How does a protein hold on to a surface where greasy side chains lie among charged ones? That was the problem posed by our target, a bacterial SnoaL-like domain-containing protein, whose largely helical site mixed leucines and methionines with acids and bases. The binder was a nanobody, and each chain is numbered sequentially here. All structures and outcomes were model predictions, and experiments might show something different.

The target's sequence was: MTPFDDPQAELAWMFLQSLCEGGDLDEGFALLSNDFTYWSIVTRTELDKKTFRRAVERRKQVFEVNIELIRCVNEGETVVVEGHCDGVSADRTRYDSPFVCIFETRDGMIISLREYSDTQSLAEVYPVACATPGRC

The starting nanobody was: QVQLVESGGGLVQAGGSLRLSCTASGRISAILLYAWFRQAPGKEREFLATVFVSSDRKYYMDSVKGRFTISRDKGKNTVYLQMDSLKPEDTAVYYCTAIISSDDYEYYWGQGTQVTVSS

Co-folded model of the target and the binder:
């Protein structure tokens, strides 16, 4: 099954691609509800939509990423996306991480995202993302 | 602020076609996407389709994919929903919506237009 055969999976994948190199961040964030929340295993903190947008913008200033789909599974309005993320920082350090994203959707919009990825690989490329007080 | 006005609703027999139009006014340069929703009596509203203004990418729910087509007249601030192969279960009030560029990304809604499909 591909994201294009399942509308919730398609929605989730479209959003993830909007965060990547060449993606349109305004179009991506239009897919998120106003009460959207983001959680990541990296920081173990929950962000609102505005704070999450700023975090993505800061990451894009440091390095860009591309993603490849491994598989997508959904049940009702819950979508699980397994993928692989690649990027290279300005100093040519390579980021290479599998990830799992769990989305909740409602009415054609994404209401939450929980992201699981390799915290150690990210810290090697983007130490600032792991420098949050009390977090990685 | 954006105002949206739908038109083109009406009565049609099953298997028939209708084309809905939605004209936007106000801060139309700030619109990121248009979408269509519908709501049948006693049911929750249902998202149907979206078109992104900048990229012209389109996205459809399974219930309408292959039967409905969303499109825009880029010069006229008008969005359309072409509805083919209509079924009685498509009977609903259809709403045009838009999201503008802002911190909260809220939908702006039209007044709705009734579509009734008889068997």
């Amino acid at each position: 099954m591909t994201p294009f055969d399942d509308p919730q999976a398609e929605l989730a994948w479209m959003f993830l691609q909007s965060l990547c190199e060449g993606g349109d961040l305004d179009e991506g964030f239009a897919l998120l509800s106003n009460d959207f929340t983001y959680w990541s295993i990296v920081t173990r903190t929950e962000l609102d939509k505005k704070t999450f947008r700023r975090a993505v913008e800061r990451r894009k200033q440091v390095f860009e990423v591309n993603i490849e789909l491994i598989r997508c599974v959904n049940e009702g309005e819950t979508v699980v996306v397994e993928g692989h993320c690649d990027g290279v920082s300005a100093d040519r350090t390579r980021y290479d991480s599998p990830f799992v994203c769990i989305f909740e959707t409602r009415d054609g919009m994404i209401i939450s995202l929980r992201e699981y990825s390799d915290t150690q690989s990210l810290a090697e490329v983007y130490p600032v993302a792991c420098a949050t007080p009390g977090r990685c | 602020q954006v105002q949206l006005v739908e038109s083109g609703g009406g009565l049609v027999q099953a298997g028939g076609s209708l084309r809905l139009s939605c004209t936007a006014s106000g801060r139309i340069s700030a619109i990121l996407l248009y979408a269509w929703f519908r709501q049948a009596p006693g049911k929750e509203r249902e998202f149907l389709a979206t078109v992104f203004v900048s990229s012209d990418r389109k996205y459809y729910m399974d219930s309408v994919k292959g039967r409905f087509t969303i499109s825009r007249d880029k010069g006229k601030n008008t969005v359309y929903l072409q509805m083919d192969s209509l079924k009685p279960e498509d009977t609903a009030v259809y709403y045009c919506t838009a999201i503008i560029s802002s911190d909260d990304y809220e939908y702006y809604w039209g007044q709705g237009t009734q579509v009734t499909v008889s068997s």

At the outset, the binder's CDR1 lay against target D26 and A30, while CDR2 covered M14, E27 and L31. In CDR3, Y105 rested on target F29, A30 and K49 and hydrogen-bonded to R53. Each candidate was compared with the parent, meaning the best design up to that point.

We began in CDR1, with L to Y at position 32 and L to V at position 33. Once both substitutions were considered, binding was expected to decrease relative to the parent. Both leucines had touched target A30, and L32 also met D26, but the candidate could not be placed reliably on the target. Either substitution could have been responsible, and the parent stayed.

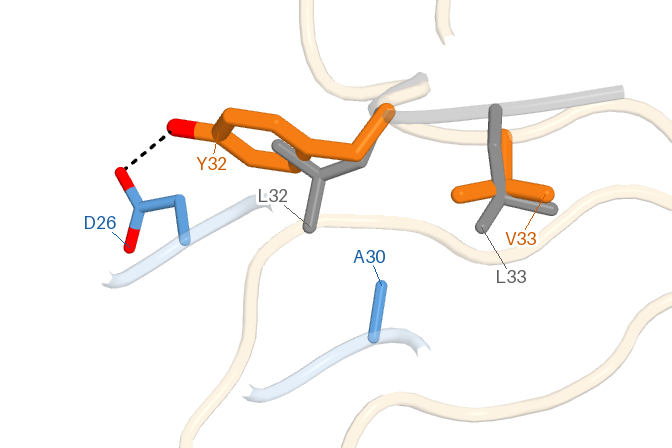
L to Y at position 32 and L to V at position 33 near target D26 and A30, with old side chains gray, new ones orange and target residues blue. Each close-up shows one of several predicted models, with close polar atoms joined by dashes; some don't hold up in repeat predictions, and the text doesn't count them.

In the presence of D to E at position 104, in CDR3, predicted binding appeared enhanced. Both acids only grazed target N34, so the contacts did not explain the gain. This candidate became the parent.

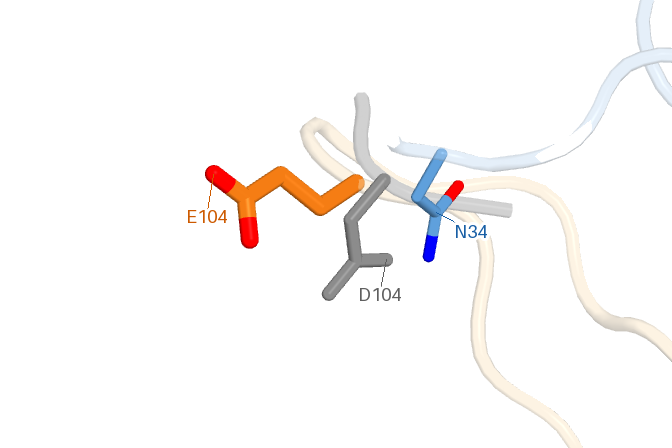
D to E at position 104, with target N34.

The form with I to T at position 99, also in CDR3, was predicted to grip less tightly. Isoleucine had brushed target A30 and M109, whereas the smaller, more polar threonine kept no lasting contact. Even that light nonpolar touch may have mattered, so I99 stayed.

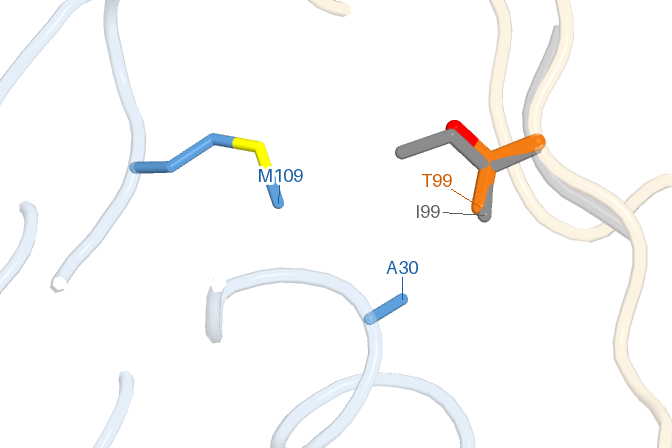
I to T at position 99, with target A30 and M109.

With I to D at position 99, binding was again expected to decrease. Aspartate still skimmed target A30 but lost M109, and it too was set aside. Both results suggested that these nonpolar neighbors preferred a hydrocarbon partner.

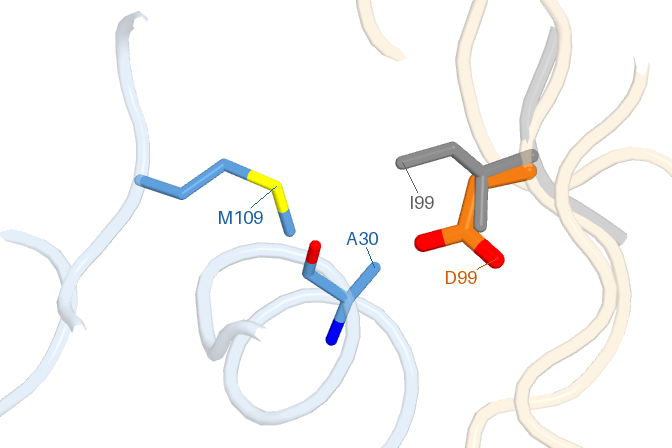
I to D at position 99, with target A30 and M109.

With F to V at position 52, in CDR2, modelled binding appeared about the same. The ring had spanned target M14, E27 and L31, while valine reached only E27. Binder S54 gained a hydrogen bond to E27 as S55 lost one, and framework D62 left target P7. The ring's wider coverage thus seemed dispensable, but the parent was kept.

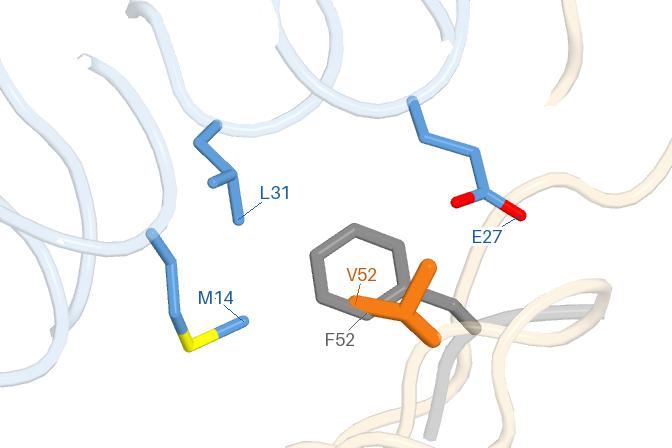
F to V at position 52, with target M14, E27 and L31.

The form with L to G at position 32 was predicted to grip far less tightly, and was dropped. Glycine removed the side chain that had leaned on target D26 and A30, and no dependable binding geometry emerged. Lost packing or a floppier loop could have been the cause.

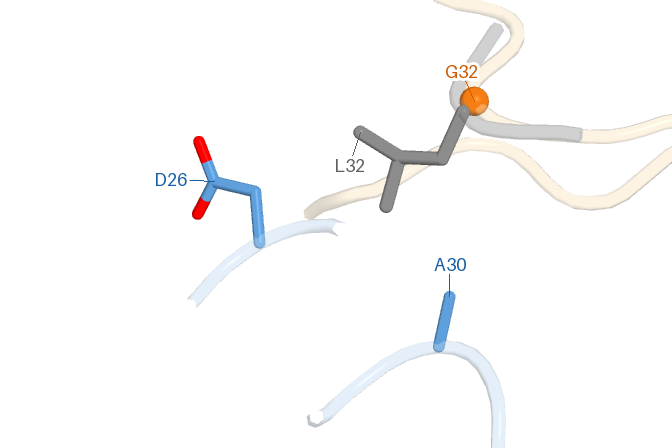
L to G at position 32, with target D26 and A30.

Next came F to W at position 52 with S to G at position 55, and binding was expected to fall sharply. Where this candidate sat was uncertain. Tryptophan might have crowded target M14, E27 and L31, and glycine lacked the hydroxyl that serine had offered E27. The two effects could not be separated, and neither substitution was kept.

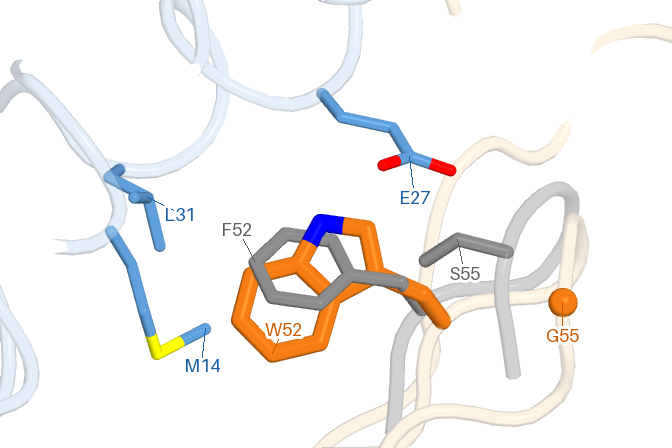
F to W at position 52 and S to G at position 55, with target M14, E27 and L31.

In the presence of E to Q at position 104, predicted binding appeared essentially unaffected. Glutamine brushed target N34 just as glutamate had. Since both are one carbon longer than aspartate, length may have counted for more than charge in the earlier gain. E104 remained.

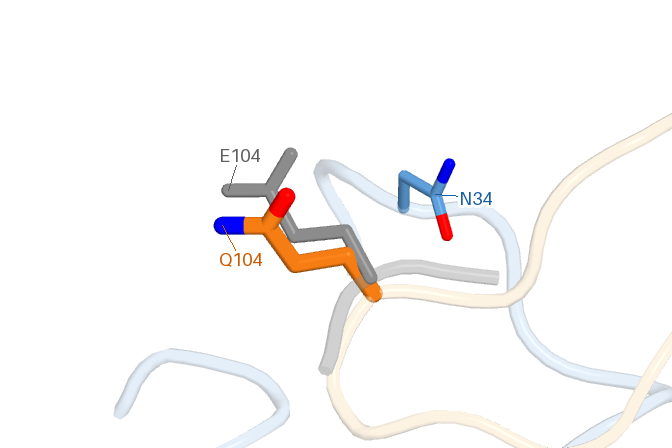
E to Q at position 104, with target N34.

The form with L to F at position 33 was computed to hold far more weakly. Leucine had nestled against target A30, but with phenylalanine the complex had no trustworthy arrangement. A rigid ring was perhaps too bulky there, and L33 stayed.

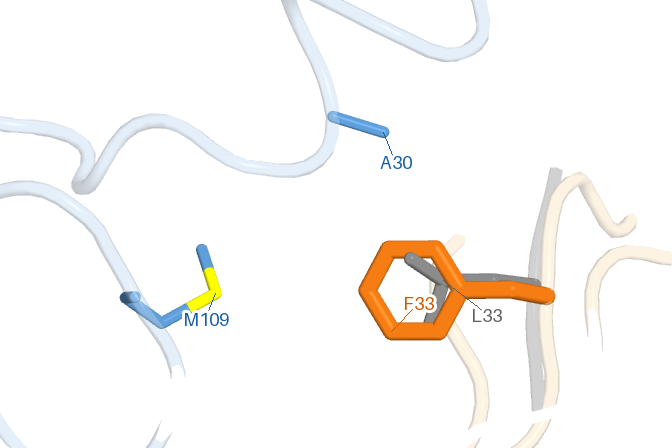
L to F at position 33, with target A30 and M109.

Once S to K at position 54, in CDR2, was considered, binding was expected to increase. Serine had made a backbone hydrogen bond to target E27, whereas lysine formed a salt bridge with D24, in a target loop. A long, positive side chain plausibly suited this acidic patch. Binder Y59 also gained packing on target L31, and Y105 a hydrogen bond to D26. This became the parent.

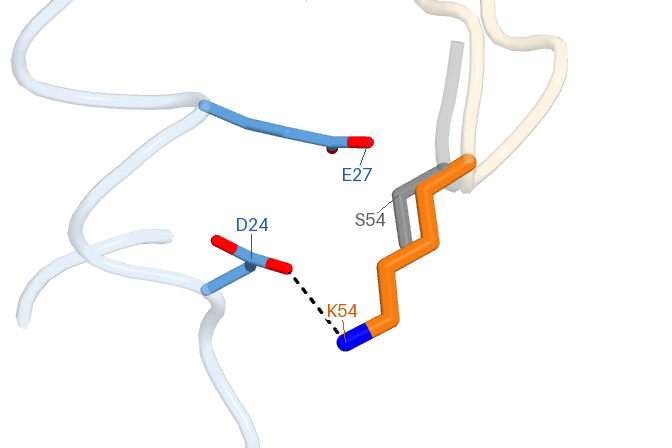
S to K at position 54, with target D24 and E27.

With L to F at position 32, predicted binding appeared greatly diminished. Leucine's contacts with target D26 and A30 gave way to a complex that could not be modelled with confidence. Together with the earlier tyrosine candidate, this hinted that a ring fitted poorly against that helix. The parent stood.

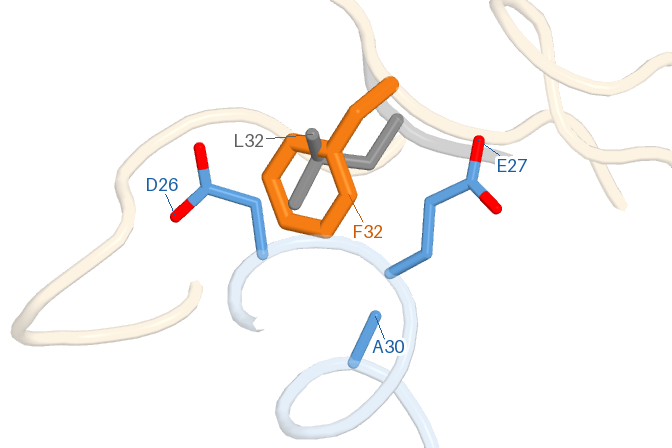
L to F at position 32, with target D26, E27 and A30.

The form with R to H at position 57, in CDR2, was predicted to grip about as tightly. Both residues lay on target M14, but arginine's salt bridge with E27 was exchanged for a hydrogen bond from histidine to E10. One polar contact may have offset the other, and R57 was retained.

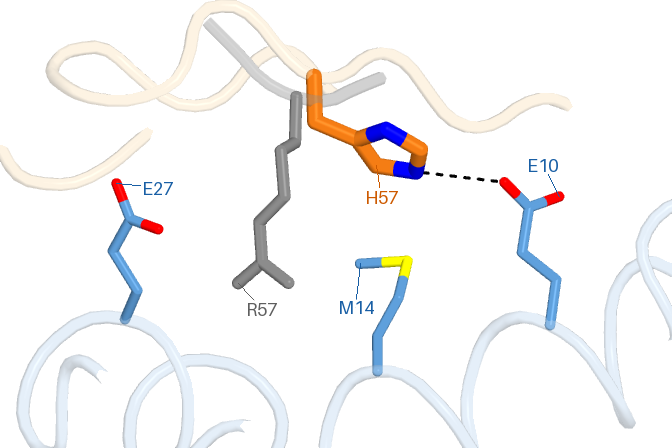
R to H at position 57, with target E10, M14 and E27.

Given L to I at position 32, binding was expected to increase. Isoleucine kept the packing on target D26 and A30 and added E27, although binder Y105 lost its hydrogen bond to D26. Branching nearer the backbone probably matched the helix better, at a spot that seemed to want more than glycine and less than a ring. I32 was carried forward.

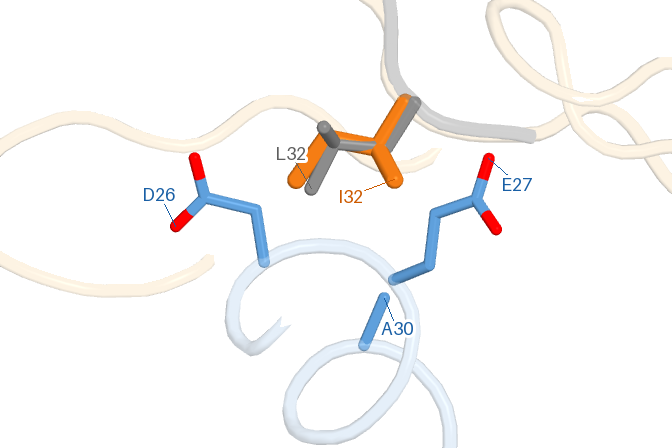
L to I at position 32, with target D26, E27 and A30.

In the presence of S to L at position 101 and Y to E at position 107, both in CDR3, modelled binding appeared enhanced. Serine had made no persistent contact, while leucine settled against target D26. Tyrosine had touched target M109 and hydrogen-bonded to the backbone of the target's L32, and glutamate gave up both without replacement. Elsewhere, binder Y105 gained a hydrogen bond to the D26 backbone, Y59 left target L31, and D62 no longer sat near the like-charged target D6. Neither substitution could be credited alone, and both entered the parent.

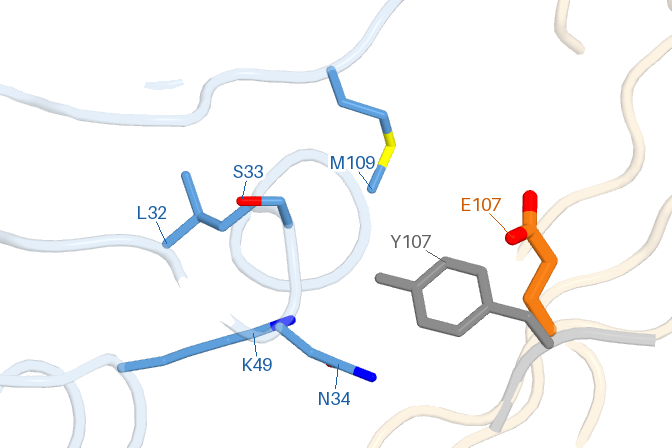
Y to E at position 107, with target L32, S33, N34, K49 and M109.

The form with I to T at position 28, in CDR1, was predicted to grip about as tightly as the parent. Neither residue engaged the target consistently, which probably explained the indifference, and I28 stayed.

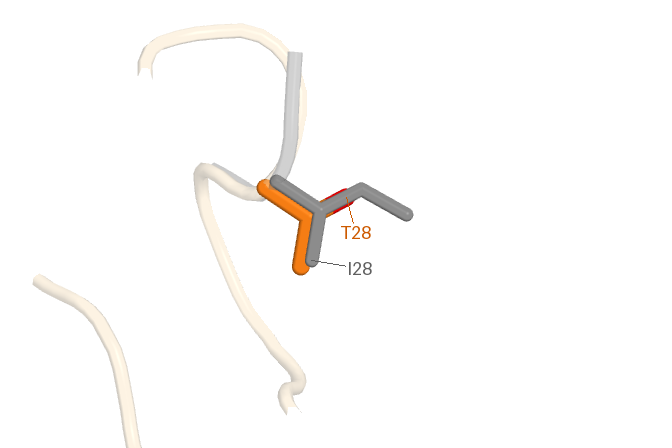
I to T at position 28, with no target residue close enough to be drawn.

The best design overall therefore carried I32, K54, L101, E104 and E107. It was predicted to bind far better than the start, with a confidently modelled interface.

Its sequence was: QVQLVESGGGLVQAGGSLRLSCTASGRISAIILYAWFRQAPGKEREFLATVFVKSDRKYYMDSVKGRFTISRDKGKNTVYLQMDSLKPEDTAVYYCTAIILSDEYEEYWGQGTQVTVSS

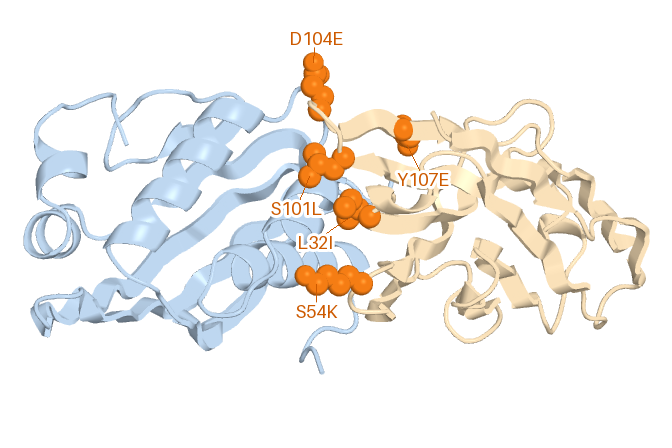
The whole final complex, with the target pale blue, the binder pale orange and side chains that differ from the start as orange spheres.

So what did this target want? The predictions favored medium-sized aliphatic side chains against the helix bearing D26, E27 and A30: isoleucine at binder position 32 and leucine at 33, joined by leucine at 101, which was never tested alone. They also favored isoleucine at 99 against target M109, and lysine at 54 reaching D24. At 104, glutamate beat aspartate and ended in a salt bridge with target K50, though glutamine had done about as well in an earlier parent.

Around these, binder F52, R57 and Y59 covered target M14, with valine tolerated at 52 and histidine at 57. S55 hydrogen-bonded to target E27, Y105 stretched from D26 to R53, and framework F47, M61 and D62 added packing, although none of these was varied alone. The predictions argued against rings at 32 or 33, glycine at 32, small polar or acidic residues at 99, and tryptophan at 52 combined with glycine at 55.